Side-chain substitutions at an antibody interface with a gene transfer agent protein

A protein surface that mixes aromatic, polar and charged side chains poses a double problem: a binder must shield the hydrophobic groups from water without burying polar groups that lack a partner. The helices and loops of the target studied here, a gene transfer agent family protein from Paracoccus, presented such a surface to an antibody Fv. All structures were modeled, and each verdict on binding is a prediction from the modeled interface, not a measurement.

Target sequence: MLALTMTWPGGEHPFRLALAQLEGLQQKTDAGPEWLLFRLQSGQWLATEIFETLRFGLIGGGMGDSEAARLVGNALDRHPLISFKVPALQVLTAALYGPLDDMPGKQTLASEETPETTPEES

Starting Fv: VH: QVELVQSGAEVKKPGESLKISCKGSGYYFGAGMYGWVRQAPGKGLEWMGIIFPLSGFTRYSPSFQGQVTISADKSISTAYLQWSSLKASDTAMYYCARHDYGSGKTGLHYWGQGTLVTVSS VL: DIALTQPASVSGSPGQSITISCTGTSSFIGGGVYVSWYQQHPGKAPKLMIYEDNNRASGVSNRFSGSKSGNTASLTISGLQAEDEADYYCSSLDDSIKTLVFGGGTKLTVL

Here is the predicted structure of the unmutated complex.
């Protein structure tokens, strides 16, 4: 499964929630990913849910644990929390249903000319 | 385009079982959430419960817990609402509806046409 | 746990503006929970008009607008027309029971 490269308040990075990241996210948020996605959509999200979704997404996209936590934490310090809702929704949606062309703010870089290589995990 | 087509009207007697359906067409039946809504004659809308067809995970509003069963069959893009034993008070219009997944939007953007269930003594 | 309270009815004359309220308990609505609005004509399925407090659904006239302040969400219809006569419902997610809830509904009469 390819990482989703997206532009968000912390920059432009690959995100991916593989099984290990989904299990960690479920443990940290005490919510299955479908319910978490629905709660984020409904406006009942917690700041921790946004933080952990983005952090685990970056880790699954290839970033180290400490760097991911620092990057998301620094971004949250510099931007309104609401600006992270859509990025978190996109990461979860891609993990559950695959890339969708109609997702808001989606920036898919799977192109004929991209130099980017997404790590494969199995 | 997304379309929800419900099964036809039903006339039943108390104590009979019933299963009504909501067939989705379009690309993404397994994605998102479906809900069932009851409307008794002359009354307002009531949420009955929700299902996420991908996992089969369900939640019922407290008034309907144990009263109905919500299910789905992804292979034929269909959600179901069923009763094991109908009561006269189950006489109502029943709607299925779903949200627009992946867009970040809330609300139920797609509704079935409704299934009228009449349970007469 | 939440109750969404709407007036049973409102009325207005053609061309006027009217507002339908939806009040949640406590700080629930004021805590940022999104509210949706549905229109229902007699014998028809509900139609989504407003989602996420103030966004119009596809194909909805700009005469319809939503807002939220404190514990109250509001649907405003400007330039009232005969076809606006319908029942209107607010809805929100009740996380305590893990499902959606509707307000009691408001019958709009155009006189």
């Amino acid at each position: 499964m390819l990482a989703l490269t997206m532009t968000w308040p912390g920059g432009e990075h690959p995100f991916r929630l593989a099984l290990a990241q989904l299990e960690g996210l479920q443990q940290k948020t005490d919510a299955g990913p479908e319910w978490l996605l629905f709660r984020l959509q409904s406006g009942q999200w917690l700041a921790t849910e946004i933080f952990e979704t983005l952090r685990f997404g970056l880790i699954g996209g290839g970033m180290g644990d400490s760097e991911a936590a620092r990057l998301v934490g620094n971004a949250l310090d510099r931007h309104p929390l609401i600006s992270f809702k859509v990025p978190a929704l996109q990461v979860l949606t891609a993990a559950l249903y695959g890339p969708l062309d109609d997702m808001p703010g989606k920036q898919t870089l799977a192109s004929e000319e991209t130099p980017e290589t997404t790590p494969e995990e199995s | 385009q997304v379309e929800l087509v419900q099964s036809g009207a039903e006339v039943k007697k108390p104590g009979e079982s019933l299963k009504i359906s909501c067939k989705g067409s379009g690309y993404y039946f397994g994605a998102g959430m479906y809900g069932w809504v009851r409307q008794a004659p002359g009354k307002g809308l009531e949420w009955m419960g929700i299902i996420f067809p991908l996992s089969g995970f369900t939640r019922y509003s407290p008034s309907f817990q144990g009263q109905v069963t919500i299910s789905a069959d992804k292979s034929i893009s269909t959600a179901y609402l069923q009763w094991s034993s109908l009561k006269a008070s189950d006489t109502a219009m029943y709607y299925c509806a779903r949200h627009d997944y992946g867009s970040g939007k809330t609300g139920l953007h797609y509704w079935g046409q409704g299934t009228l269930v009449t349970v007469s003594s | 746990d939440i109750a969404l309270t709407q007036p049973a009815s409102v009325s207005g004359s053609p061309g006027q503006s009217i507002t339908i309220s939806c009040t949640g308990t406590s700080s629930f609505i004021g805590g940022g929970v999104y509210v949706s609005w549905y229109q229902q004509h007699p014998g028809k399925a509900p139609k989504l008009m407003i989602y996420e407090d103030n966004n119009r659904a596809s194909g909805v006239s700009n005469r319809f607008s939503g807002s939220k302040s404190g514990n109250t969400a509001s649907l405003t219809i400007s330039g009232l027309q005969a076809e606006d006569e319908a029942d209107y419902y607010c809805s929100s997610l009740d996380d305590s029971i893990k499902t959606l809830v509707f307000g009691g509904g408001t019958k709009l009469t155009v006189l």

Antibody residues are marked HC (heavy chain) or LC (light chain), and unmarked residues belong to the target. Numbering is sequential along each chain. Each mutant was built from, and compared with, the current lead.

The first mutant introduced HC F57E + HC T106F, in CDR-H2 and CDR-H3, into a starting Fv that could not be placed reliably on the target. The pair was predicted to stabilize the complex and became the current lead. HC Phe106 lay against Phe38, Gln41 and Ser42, while HC Glu57 sat near the similarly charged Glu34. The aromatic packing seemed the likelier benefit, although the substitutions were not separated.

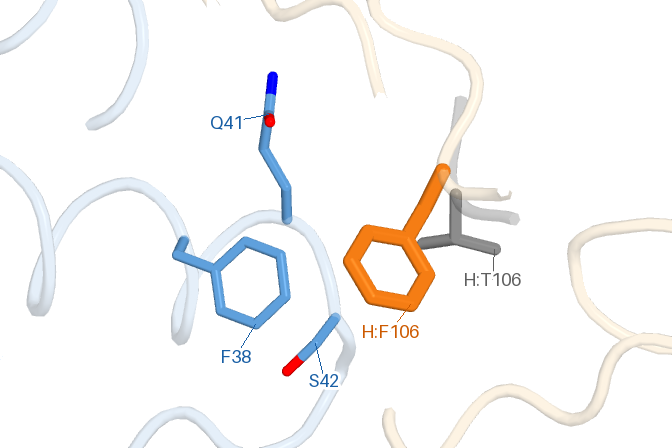
HC T106F with the old binder overlaid on the new pose, showing the old side chain in gray, the new in orange, and target Phe38, Gln41 and Ser42 in blue. The close-ups each come from a single predicted structure, whose polar contacts are dashed; the text counts only contacts that most of the models share.

LC V33A shortened a CDR-L1 side chain that grazed Ser42, Gly43 and Gln44. It was predicted to stabilize the complex and was kept. The alanine settled against Gln44, which lost its packing with LC Leu93. A smaller residue may have fitted this target loop more comfortably.

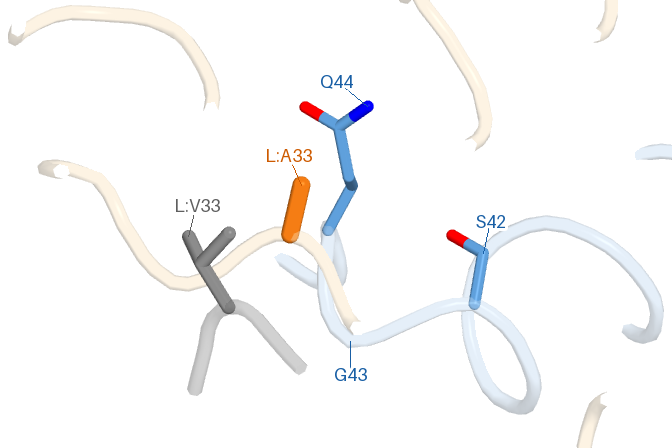
LC V33A beside Ser42, Gly43 and Gln44.

HC S55Y + LC L93F replaced a serine hydrogen-bonded to Glu34 and a CDR-L3 leucine that contacted Trp35, Phe38 and Ser42 and made a backbone hydrogen bond to Gln44. Strong destabilization was predicted, and the mutant was discarded. No reliable binding arrangement emerged, perhaps because one or both rings were too bulky.

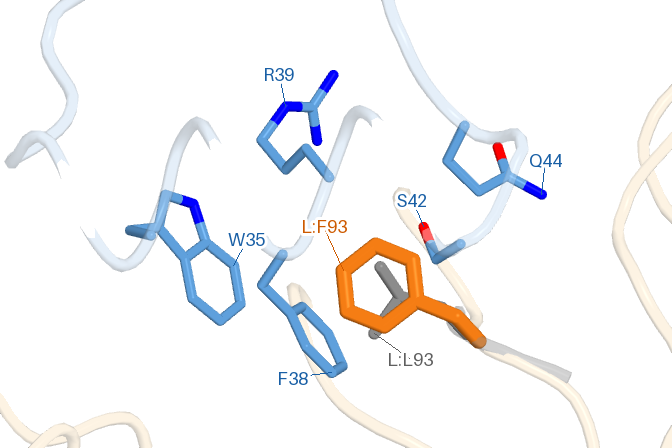
LC L93F among Trp35, Phe38, Arg39, Ser42 and Gln44.

In HC G30M + HC Y101W, the original glycine skimmed Glu34 and Tyr97, and the CDR-H3 tyrosine rested on Tyr97 and Met103. Predicted stability was essentially unchanged, so the current lead stood. The methionine only brushed Tyr97, and the tryptophan kept Tyr97 while trading Met103 for Leu109, apparently an even exchange.

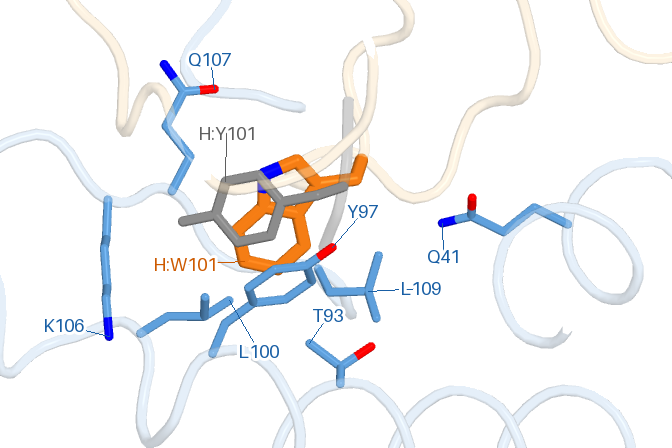
HC Y101W near Gln41, Tyr97, Leu100 and Leu109.

HC D100L + LC L93Q altered a CDR-H3 aspartate without persistent contacts and, again, the leucine beside Trp35, Phe38 and Ser42. This mutant was predicted to destabilize the complex and was dropped. In a shifted pose, HC Leu100 scarcely reached Gln41, while LC Gln93 kept the backbone bond to Gln44 but lost Trp35. That loss of hydrophobic contact may have contributed.

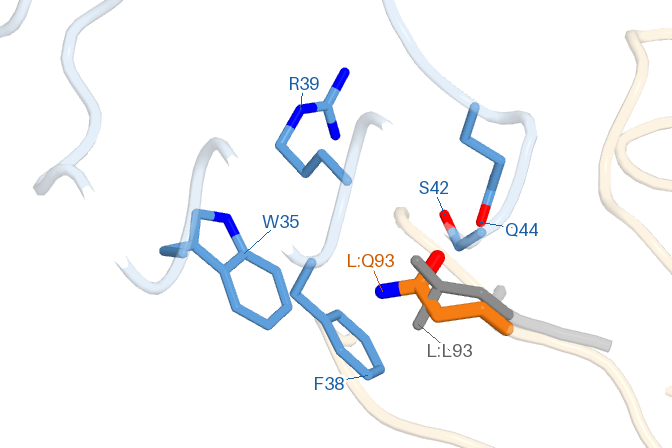
LC L93Q with Trp35, Phe38, Ser42 and Gln44.

HC H109Y + LC L100I exchanged a CDR-H3 histidine that had no lasting target contact and a CDR-L3 leucine touching Phe38. The prediction was neutral, and neither was retained. The pose moved, but the tyrosine remained unengaged and the isoleucine still met Phe38, consistent with a conservative replacement.

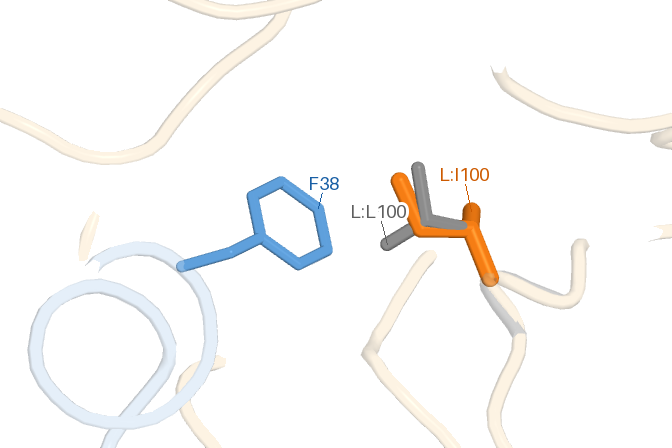
LC L100I next to Phe38.

HC Y28T + HC G104Q removed a CDR-H1 ring lying on Met103 and enlarged a glycine at the fringe of Gln41, Lys85 and Leu89. The complex was predicted to be about as stable as before, leaving the current lead in place. The Fv shifted, with the threonine grazing Asp102 and Pro104 and the glutamine Gln41, Val86, Leu89 and Gln90. Both positions appeared peripheral.

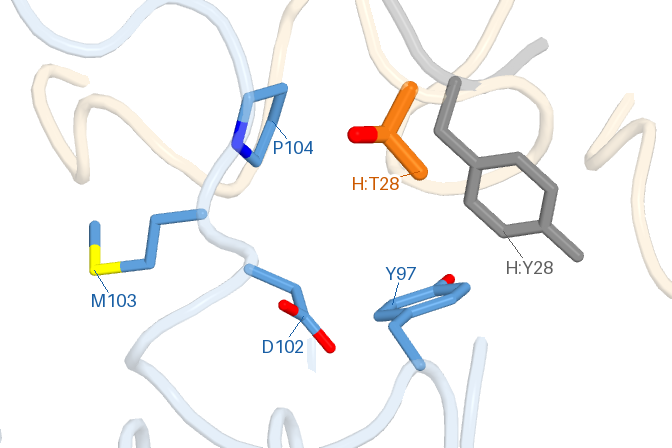
HC Y28T near Tyr97, Asp102, Met103 and Pro104.

HC Y101L changed only the tyrosine that contacted Tyr97 and Met103. The substitution was predicted to stabilize the complex and was carried forward. As the pose adjusted, the leucine nestled among Leu37, Phe38 and Tyr97 and formed a backbone hydrogen bond to Gln41, although HC Leu54 left Glu34. A compact aliphatic group probably entered this helical patch more readily than tyrosine or tryptophan.

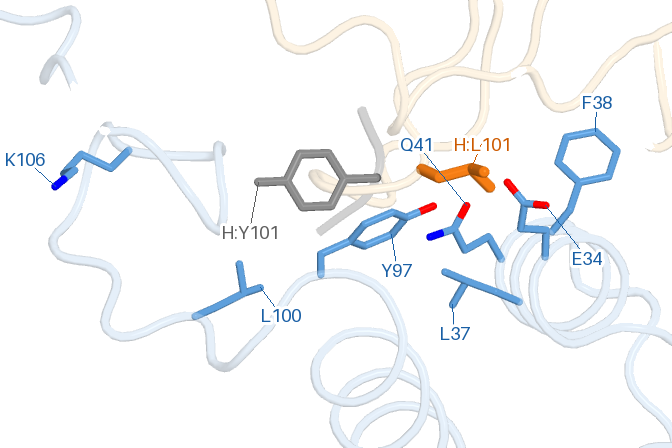
HC Y101L among Leu37, Phe38, Gln41 and Tyr97.

HC F52Q placed an amide where a CDR-H2 ring had met Glu34, Trp35 and Phe38. It was predicted to destabilize the complex severely and was rejected. The mutant could no longer be positioned with confidence, suggesting that the target's two aromatic residues needed a nonpolar partner here.

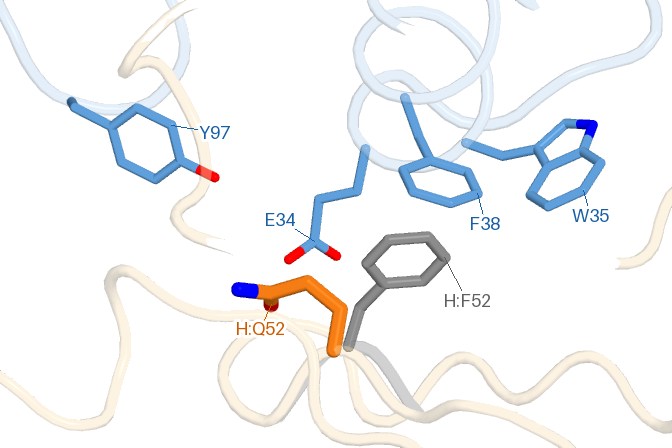
HC F52Q, overlaid on the earlier design's pose, with Glu34, Trp35, Phe38 and Tyr97.

LC T99S removed a methyl group from a CDR-L3 residue in glancing contact with Trp35. Predicted stability hardly moved, and the threonine stayed. The pose shifted and the serine made no sustained contact, so the original one probably mattered little.

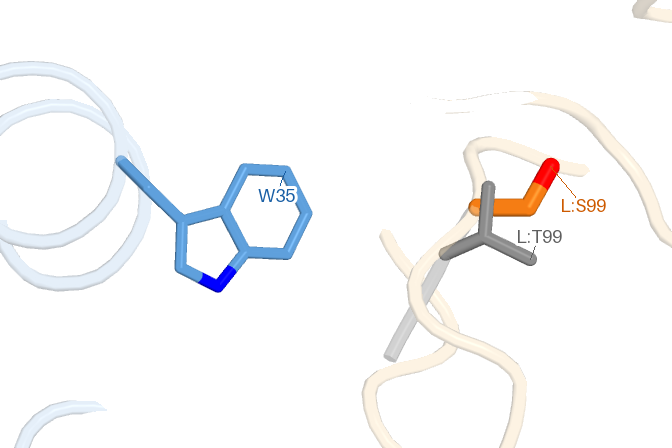
LC T99S beside Trp35.

HC M33K put a charge in place of a CDR-H1 methionine lying against Phe38. A large destabilization was predicted, and the substitution was abandoned. The lysine still reached Phe38 and hydrogen-bonded to Gln41, but in the altered pose HC His99 lost its own bond to Gln41 and HC Ile50 moved from Trp35 to Phe38. The new bond presumably could not repay the cost of desolvating a charge beside the aromatic ring.

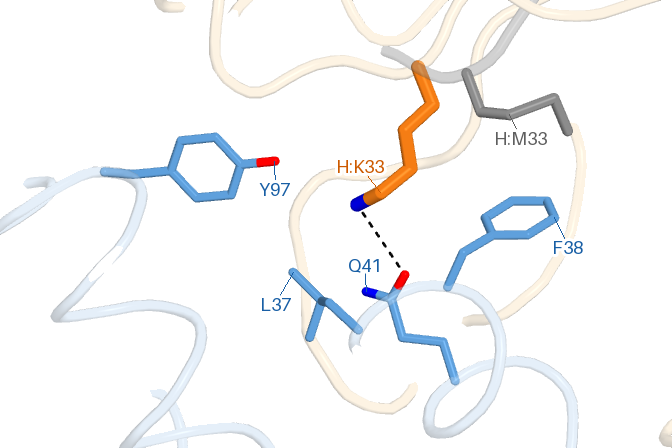
HC M33K with Leu37, Phe38, Gln41 and Tyr97.

HC F52M + LC S27H revisited the ring adjoining Glu34, Trp35 and Phe38, along with an unengaged CDR-L1 serine. The pair was predicted neither to stabilize nor to destabilize the complex and was not adopted. Despite a pose shift, methionine preserved the ring's partners, while the histidine brushed Gln44. Set beside the glutamine result, this suggested that HC position 52 needed hydrophobicity more than aromaticity.

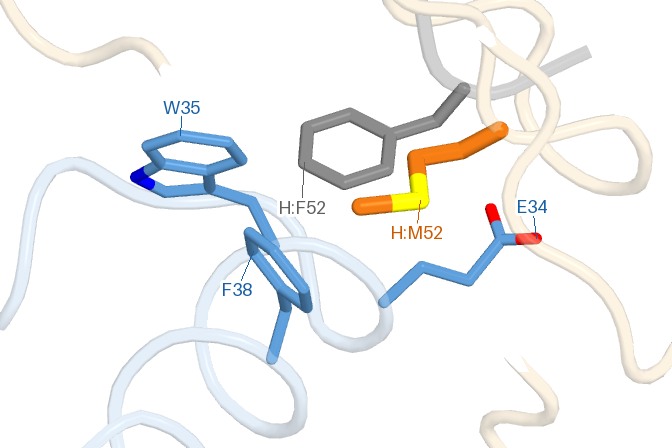
HC F52M against Glu34, Trp35 and Phe38.

HC K105Y + LC A33N replaced a CDR-H3 lysine that had no regular partner and the alanine against Gln44. The mutant was predicted to destabilize the complex markedly and was set aside. The tyrosine found no partner either, and the asparagine hydrogen-bonded to Gln44. However, the Fv moved, separating HC His99 from Gln41 and HC Leu101 from Leu37 and Phe38. A polar gain at the edge may thus have cost central packing, though neither substitution could be blamed alone.

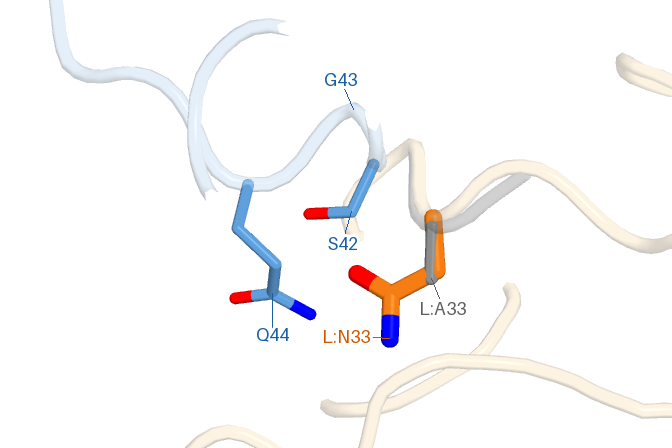
LC A33N, with the old binder overlaid on the new pose, beside Ser42, Gly43 and Gln44.

HC G102L + LC N54S changed a CDR-H3 glycine that lightly touched Thr93, Tyr97 and Leu100, and a CDR-L2 asparagine without stable contacts. Stabilization was predicted, and this mutant became the current lead. HC Leu102 engaged Tyr97, Leu100 and Met103, and HC Tyr28 gained contact with Tyr97. Because LC Ser54 remained unengaged, the added hydrophobic packing was the more plausible cause, although it was not tested alone.

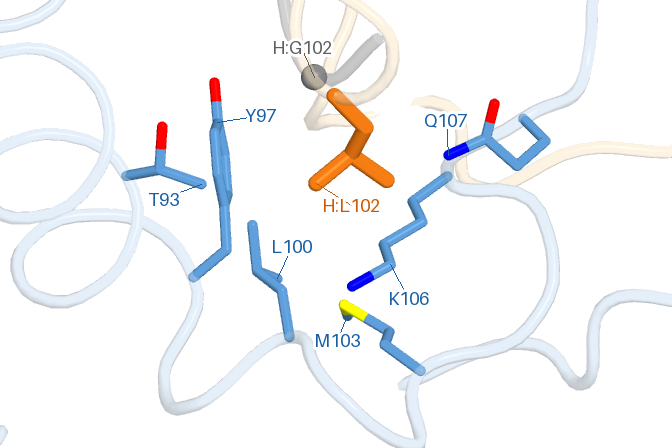
HC G102L among Thr93, Tyr97, Leu100 and Met103.

HC R59Y + LC Y51T exchanged a CDR-H2 arginine lying against Trp35 and a framework tyrosine with no consistent target contact. The combination was predicted to destabilize the complex and was not kept. HC Tyr59 still met Trp35, but a shifted pose broke the backbone bond from HC Ser55 to Glu34 and drew HC Leu102 from Met103 and HC Phe106 from Gln41. These indirect losses could have arisen from either substitution.

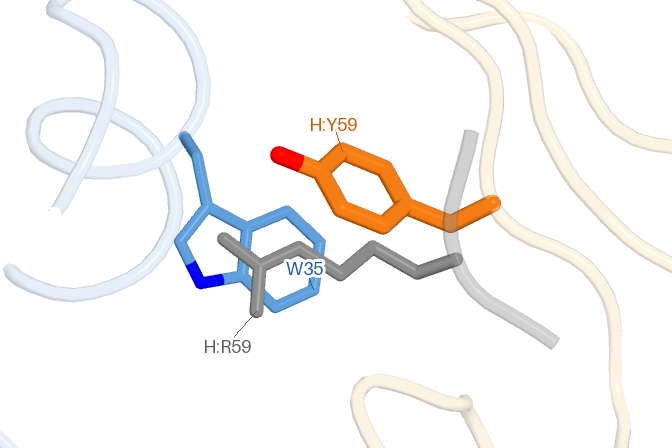
HC R59Y next to Trp35.

HC Y28L replaced the ring that now touched both Tyr97 and Met103. No appreciable change in stability was predicted, and the tyrosine remained. The pose shifted and the leucine held no lasting contact. The contacts did not explain why this loss was tolerated, but the result agreed with the earlier threonine mutant.

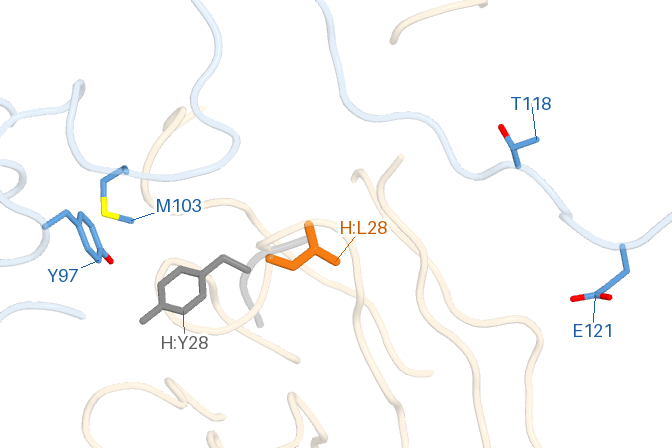
HC Y28L with Tyr97, Met103, Thr118 and Glu121.

The best design overall carried HC F57E + HC Y101L + HC G102L + HC T106F + LC V33A + LC N54S. It had a confidently modeled interface and was predicted to form a far more stable complex than the starting Fv.

Final Fv: VH: QVELVQSGAEVKKPGESLKISCKGSGYYFGAGMYGWVRQAPGKGLEWMGIIFPLSGETRYSPSFQGQVTISADKSISTAYLQWSSLKASDTAMYYCARHDLLSGKFGLHYWGQGTLVTVSS VL: DIALTQPASVSGSPGQSITISCTGTSSFIGGGAYVSWYQQHPGKAPKLMIYEDSNRASGVSNRFSGSKSGNTASLTISGLQAEDEADYYCSSLDDSIKTLVFGGGTKLTVL

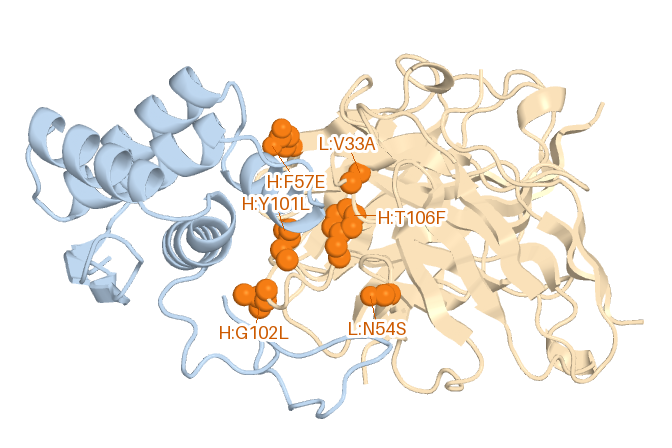
The final complex, with the target in pale blue, the binder in pale orange and side chains that differ from the start as orange spheres.

Taken together, the predictions favored nonpolar cover for the target's Trp35, Phe38 and Tyr97. This meant methionine at HC 33, phenylalanine or perhaps methionine at HC 52, and leucine at HC 101, with paired substitutions also supporting leucine at HC 102 and LC 93 and phenylalanine at HC 106. Beside Gln44, they favored a small residue at LC 33. Polar contacts framed this core in the final model, including hydrogen bonds from HC Ser55 to Glu34, HC His99 to Gln41 and LC Tyr34 to Ser42 and Lys85, and a salt bridge from LC Asp95 to Arg39. HC 28 and LC 99 tolerated change. The predictions disfavored lysine at HC 33, a polar amide at HC 52, rings introduced together at HC 55 and LC 93, and new hydrogen bonds gained at the expense of existing core contacts.